# Reading an antibody interface on a DUF302 protein

A site built largely from loops poses a mixed chemical problem. Exposed backbone and charged side chains need polar partners to replace the water they lose, while the aliphatic and aromatic groups between them need close packing. Our target, a DUF302 domain-containing protein from Chloroflexota, presents such a surface to an antibody Fv. All structures and outcomes here are computed predictions, not measurements.

Target sequence: MSDSTVELRTLLHLPVESALQQVRAALHAEGFIIVADVDVQALLRQQLATQFYPYWLLGVCDGDLMYRMLEVDPRLGLYLPHTVVVHDTGEGIEVHIQDPGIVLTPAAPPELVAAVEAARARFGRVIAALGAVPT

Starting Fv: VH: EVQLVESGGGLVQPGGSLRLSCAASGYTFSYYLINWVRQAPGKGLEWMGWINTYDGETIYADSVKGRFTFSLDTSKSTAYLQMNSLRAEDTAVYYCARRRPPSSKMYWGQGTLVTVSS VL: DIQMTQSPSSLSASVGDRVTITCKASQNVYKSLAWYQQKPGKAPKALIYSGNKLQSGVPYRFSGSGSGTDFTLTISSLQPEDFATYYCQQVFKEVYTFGQGTKVEIK

Binder residues carry HC (heavy chain) or LC (light chain), and unprefixed residues belong to the target. Numbering is sequential along each chain rather than following an antibody scheme. Each mutant is built on the baseline, the best design so far.

## 1. HC Y54R/R100K

HC Y54, in CDR-H2, rests against V16 and P54 and hydrogen-bonds to D88. HC R100, in CDR-H3, contacts Y53, T89 and G90, and holds D88 by a salt bridge and a hydrogen bond to its backbone.

Predicted binding is worse than that of the starting design, which remains the baseline. HC R54 pairs with E17, while HC K100 keeps only the D88 salt bridge. Charge pairing apparently cannot repay the lost packing and hydrogen bonds.

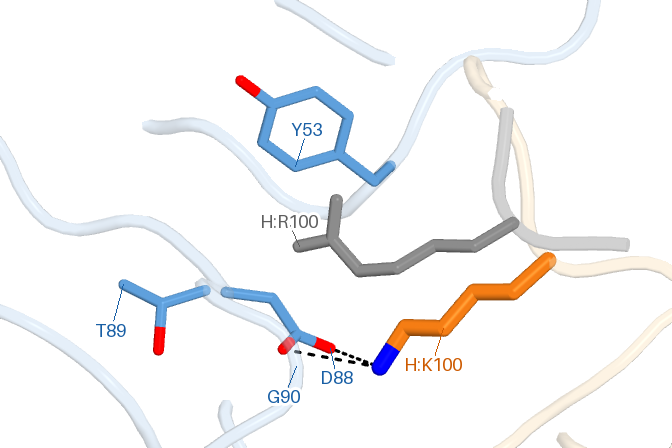
HC R100K beside Y53, D88, T89 and G90, with the old side chain gray, the new one orange and target residues blue. These views use one predicted model apiece and draw its polar contacts as dashes; only those that persist from model to model count as bonds in the text.

## 2. HC R100L and LC Y30V

Consider replacing HC R100, the partner of D88, with leucine, and LC Y30, which grazes L48 from CDR-L1, with valine.

Relative to the baseline, predicted affinity is sharply lowered. No reliable pose emerges, so new contacts cannot be read. Leucine's inability to pair with D88 is a plausible cause.

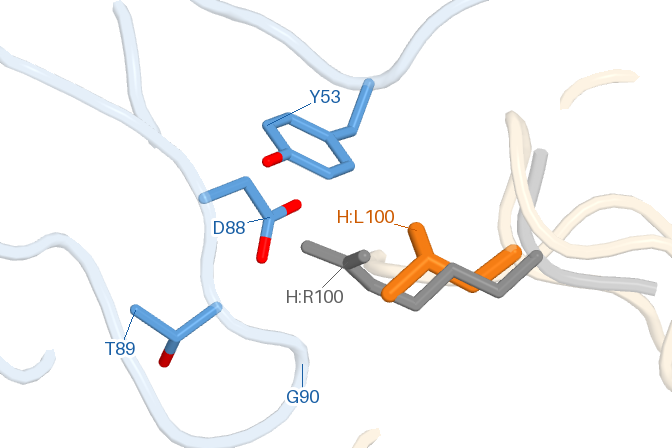
HC R100L with Y53, D88, T89 and G90.

## 3. HC R99Y/P101L

In CDR-H3, HC R99 only brushes Q51, while HC P101 lies against Q51 and F52.

The model says these substitutions greatly weaken the interface, and it cannot place the binder with confidence. Removing proline's backbone restraint while adding a bulky ring nearby may disturb the loop.

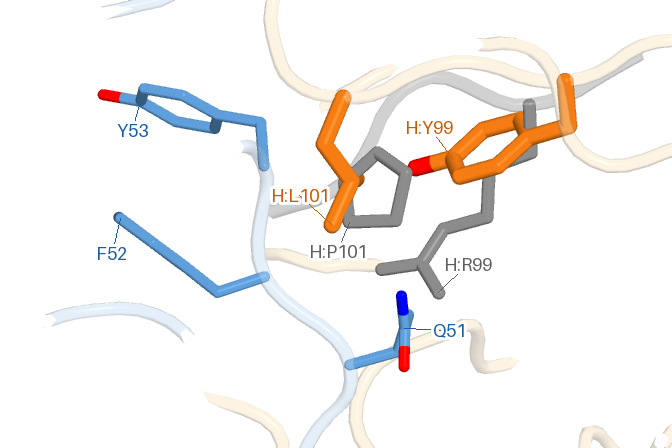
HC R99Y/P101L near Q51, F52 and Y53.

## 4. HC S103I and LC G51A

Neither HC S103, in CDR-H3, nor LC G51, in CDR-L2, touches the target consistently.

This mutant is predicted to bind more loosely. Neither new residue makes a lasting contact, but HC F29 leaves L14 and P15, and HC Y31 stops packing against F52. New contacts from HC Y54 to E17 and LC E94 to Q51 seem not to compensate. The added bulk may act indirectly by shifting the loops.

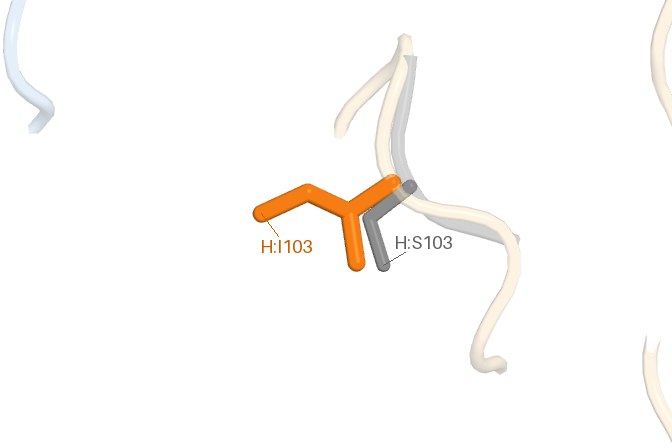
HC S103I, with no target residue near enough to draw.

## 5. HC S30Y/Y32F

In CDR-H1, HC S30 touches G90 and hydrogen-bonds to its backbone. HC Y32 has no regular partner.

The substitutions make predicted binding stronger, and this mutant becomes the baseline. HC Y30 spreads across D88, G90, E91, G92 and I93, and HC F32 reaches G90. Meanwhile HC Y54 gives up P54 and D88, and HC P101 gives up F52. Glycines leave the backbone accessible, so this target loop probably suits flat rings, although neither substitution is tested alone.

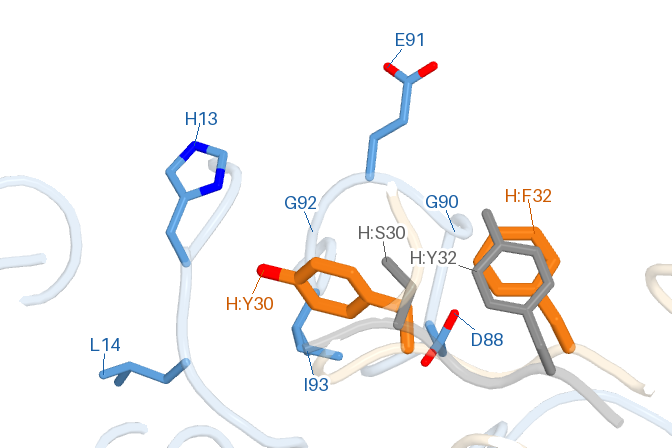
HC S30Y/Y32F with L14, D88 and G90 through I93.

## 6. HC Y30S/S104A

HC Y30 covers the loop around G90, whereas HC S104, in CDR-H3, makes no persistent contact.

If the binder acquires both substitutions, the complex is expected to be less stable. HC S30 recovers its G90 hydrogen bond and HC P101 regains F52, but the broad coverage disappears and HC F32 leaves G90. This supports a role for the tyrosine, though HC S104A may contribute.

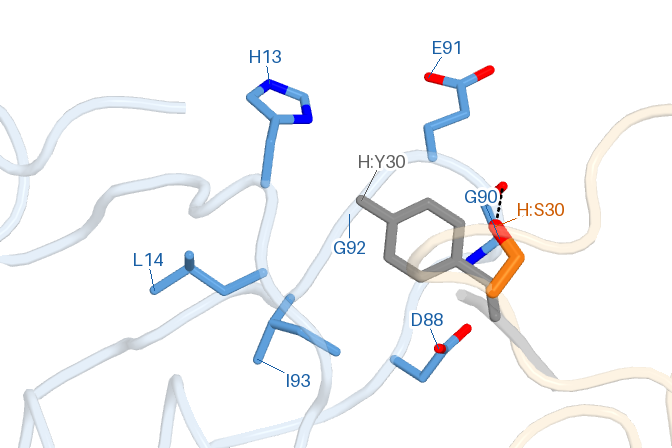
HC Y30S with L14, D88 and G90 through I93.

## 7. HC Y30S/R100H

HC Y30 and HC R100 both engage D88 and G90, with the arginine supplying the salt bridge.

Modelled binding is far worse than the baseline's. Both new residues hydrogen-bond to the G90 backbone, and the histidine also packs there, but neither holds D88. HC Y31 also loses its packing against F52 and Y53. Histidine, shorter and mostly neutral, is probably a poor stand-in for arginine.

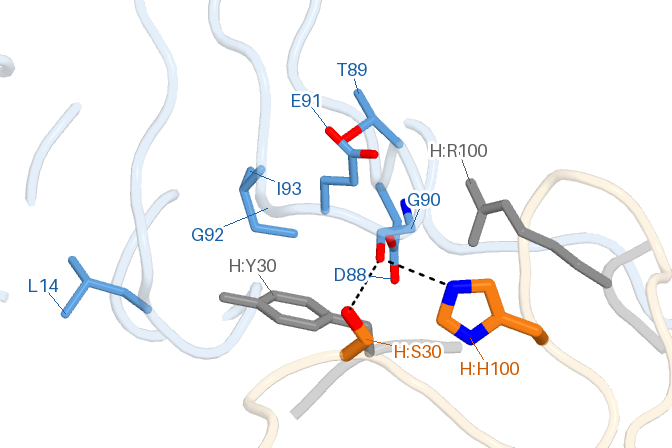
HC Y30S/R100H with L14 and D88 through I93.

## 8. HC Y54D/R99N

Consider changing HC Y54, which in this baseline touches V16 and hydrogen-bonds to E17, together with HC R99, now hydrogen-bonded to Q51.

Predicted affinity is raised, and both substitutions join the baseline. HC D54 merely grazes V16 and P54, and HC N99 has no stable contact, so their own interactions do not explain the gain. Elsewhere, HC Y30 gains a hydrogen bond to the L14 backbone, and HC Y31 bonds to the F52 backbone and packs against D88. Smaller neighbours may let CDR-H1 settle more closely.

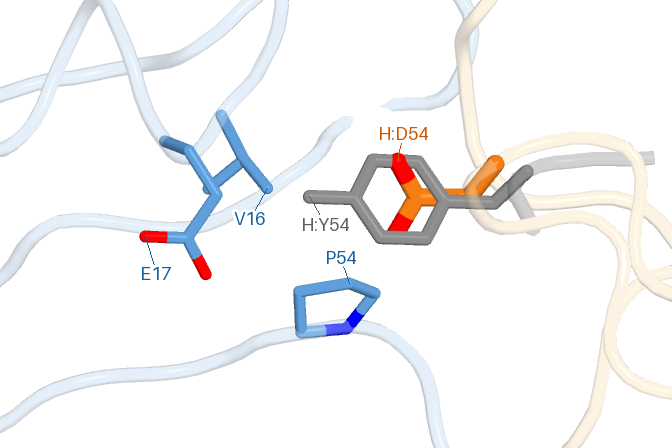
HC Y54D near V16, E17 and P54.

## 9. HC Y31V and LC F92L

HC Y31 nestles among F52, Y53, P54 and D88, hydrogen-bonding to Q51 and the F52 backbone. LC F92, in CDR-L3, lies against L48 and T50.

According to the model, the pair weakens the interface severely. HC V31 keeps only P54 packing and its own backbone's bond to D88, while LC L92 keeps only its backbone's bond to T50. These aliphatic side chains probably lack the reach of the rings, and valine has no hydroxyl to offer.

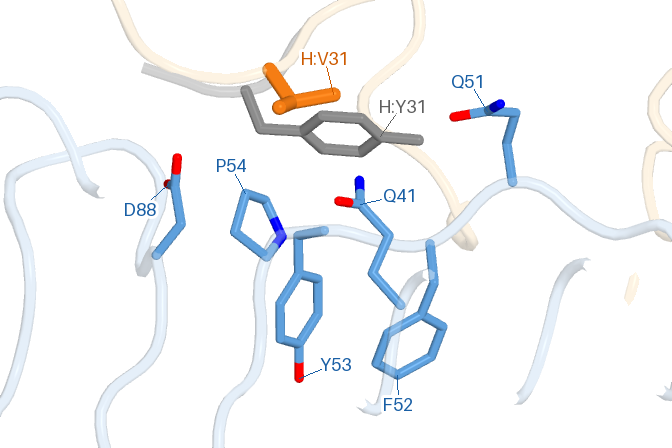
HC Y31V with Q51, F52, Y53, P54 and D88.

## 10. HC R100K and LC F92Y

Both substitutions are chemically conservative. HC R100 pairs with D88, and LC F92 covers L48 and T50.

The mutant is computed to bind much more loosely. Here HC K100 reproduces the arginine's contacts, whereas LC Y92 loses its packing and retains only its backbone's bond to T50. The added hydroxyl may fit badly, though a cost from lysine cannot be excluded.

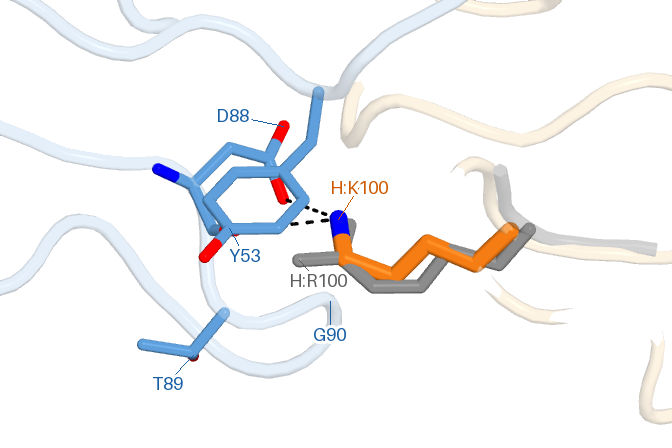
HC R100K with Y53, D88, T89 and G90.

## 11. HC F32Y/D54Y

These substitutions restore two starting tyrosines. HC F32 rests on G90, and HC D54 lightly touches V16 and P54.

Together they make predicted binding weaker. HC Y32 adds a hydrogen bond to the G90 backbone and HC Y54 packs against V16. However, HC Y31 loses its F52 hydrogen bond and D88 packing, and HC L33 leaves Q51. The local gains seem to cost CDR-H1 its overall fit.

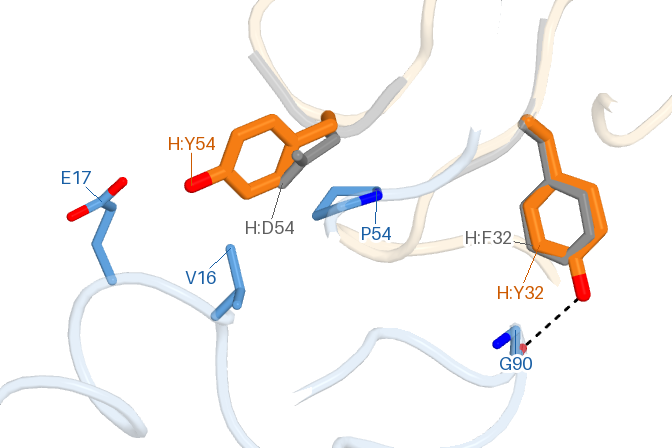
HC F32Y/D54Y with V16, E17, P54 and G90.

## 12. HC F29Y/R100I

HC F29, in CDR-H1, sits against the nonpolar L14 and P15. HC R100 spans Y53 and D88 through G90.

With these substitutions, the complex is expected to be far less stable. Neither new residue holds a contact, HC Y30 loses D88, and HC F32 loses G90. Isoleucine cannot form the salt bridge, and a hydroxyl may be unwelcome beside L14 and P15.

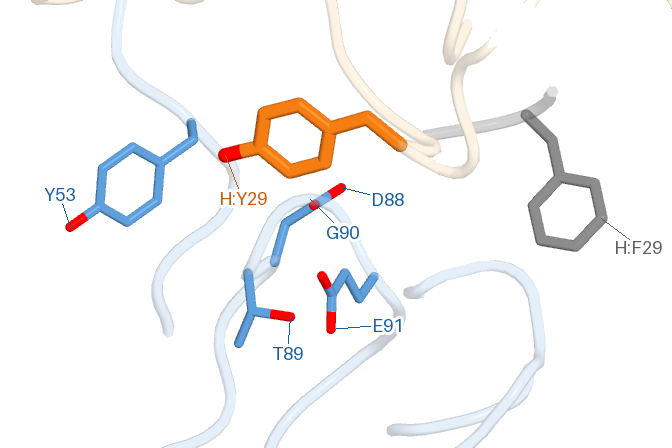
HC F29Y, with the old binder overlaid on the new pose and Y53 and D88 through E91 drawn.

## 13. HC Y30L and LC F92T

HC Y30 links the G90 loop to the L14 backbone, while LC F92 packs against L48 and T50.

Predicted binding is far worse than that of the baseline. HC L30 touches only P15. LC T92 bonds to T50 and Q51 through its backbone but supplies no packing, and HC Y31 and HC L33 lose Q51. Removing a ring from each chain probably loosens the whole fit.

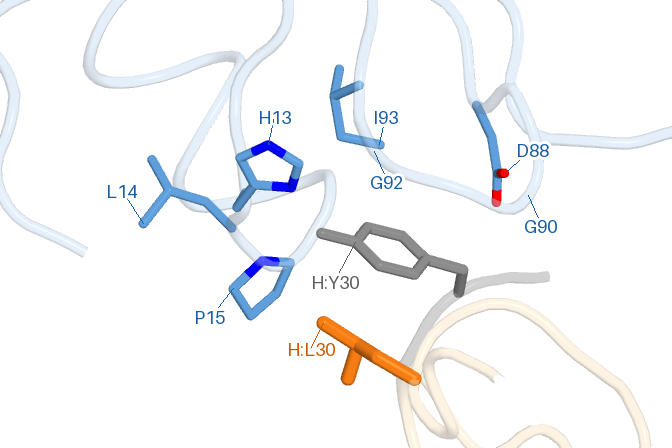
HC Y30L with L14, P15, D88, G90, G92 and I93.

## 14. HC Y30V/F32Y

Consider HC Y30 and HC F32, which meet at G90, with the tyrosine extending to I93 and L14.

Computed affinity is lowered. HC V30 still contacts D88 and G90 through G92, but misses I93 and the L14 hydrogen bond. HC Y32 trades G90 packing for a hydrogen bond to its backbone. Valine appears to do only part of the tyrosine's job.

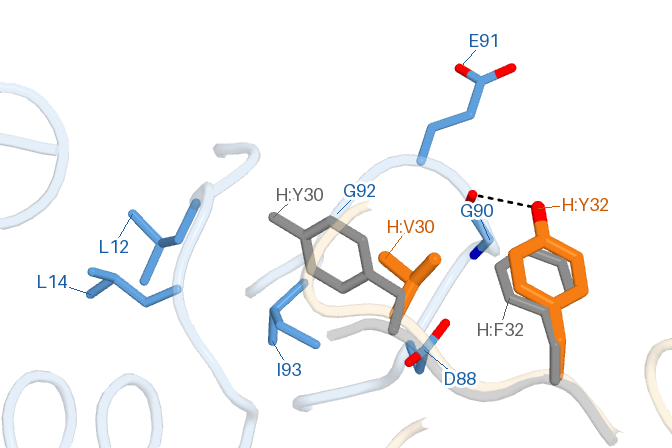
HC Y30V/F32Y with L14, D88 and G90 through I93.

## 15. HC Y30Q/P101I

HC Y30 lies along the G90 loop, and HC P101 touches Q51.

The model indicates a much weaker interface. HC Q30 offers only a hydrogen bond to the G90 backbone. HC I101 contacts Q51 and F52, but HC F29 leaves L14 and P15. Lost CDR-H1 packing and a more flexible CDR-H3 are both plausible causes.

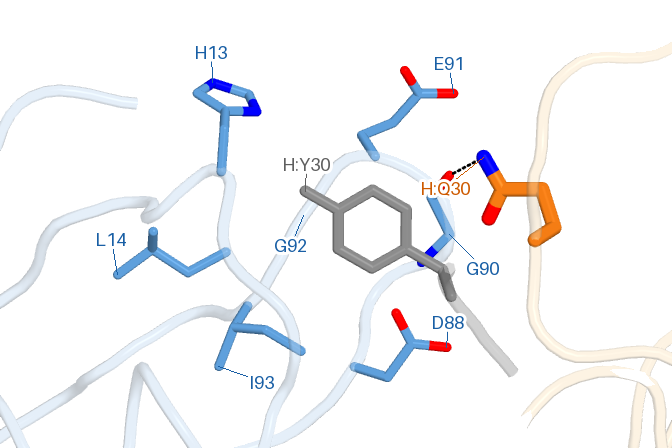
HC Y30Q with L14, D88 and G90 through I93.

## 16. HC R100L and LC F92T

HC R100 holds D88 and its neighbours, and LC F92 leans on L48 and T50.

This mutant is predicted to bind far more loosely, and its pose is too uncertain to interpret. Removing both a charged partner and an aromatic surface is the likely reason.

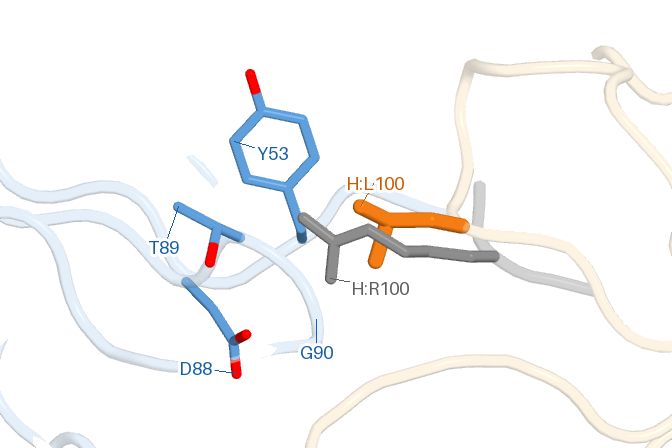
HC R100L beside Y53, D88, T89 and G90.

## 17. HC Y30A/L33V

Both substitutions shorten CDR-H1 side chains: HC Y30 on the G90 loop and HC L33 against Q51.

They make predicted binding much weaker. Neither replacement maintains a target contact, HC Y31 stops packing against D88, and HC F32 leaves G90. The shorter side chains probably cannot span the gap.

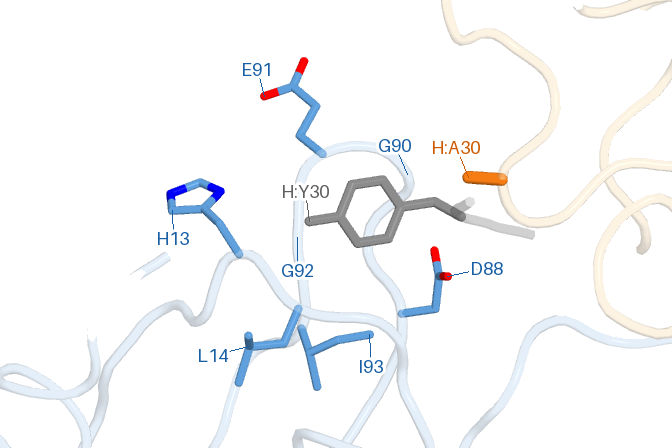
HC Y30A with L14, D88 and G90 through I93.

## What the predictions favor

The best design is mutant 8, carrying HC S30Y/Y32F/Y54D/R99N with an unchanged LC. Its predicted interface is confident and far better than the starting one.

Final Fv: VH: EVQLVESGGGLVQPGGSLRLSCAASGYTFYYFLINWVRQAPGKGLEWMGWINTDDGETIYADSVKGRFTFSLDTSKSTAYLQMNSLRAEDTAVYYCARNRPPSSKMYWGQGTLVTVSS VL: DIQMTQSPSSLSASVGDRVTITCKASQNVYKSLAWYQQKPGKAPKALIYSGNKLQSGVPYRFSGSGSGTDFTLTISSLQPEDFATYYCQQVFKEVYTFGQGTKVEIK

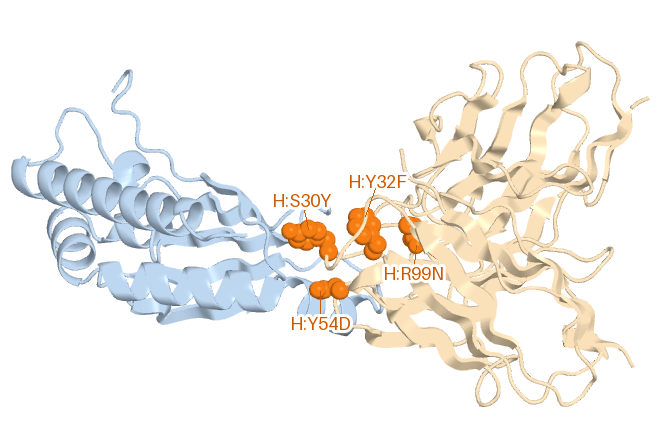
The final complex, with the target pale blue, the binder pale orange and side chains that differ from the start as orange spheres.

Because substitutions come in pairs, preferences at single positions are inferences. The predictions favor an aromatic CDR-H1: HC F29 against L14 and P15, HC Y30 and HC F32 on the G90 loop, and HC Y31 packing and hydrogen-bonding along Q51 through P54. They also favor arginine at HC 100, combining charge pairing at D88 with packing, and phenylalanine at LC 92 against L48 and T50.

Around this core, HC L33, HC W50 and HC P101 pack against Q51, HC P102 meets F52 and Y53, and the acidic HC E57 and LC E94 pair with R45. Of these, only HC L33 and HC P101 are tested, and mutants replacing them fare far worse. Small polar residues at HC 54 and HC 99 are favored together, perhaps because they leave CDR-H1 room.

The predictions argue against trading the contact rings for smaller side chains, replacing HC R100 even with lysine, or assuming that tyrosine can stand in for phenylalanine at HC 29, HC 32 or LC 92.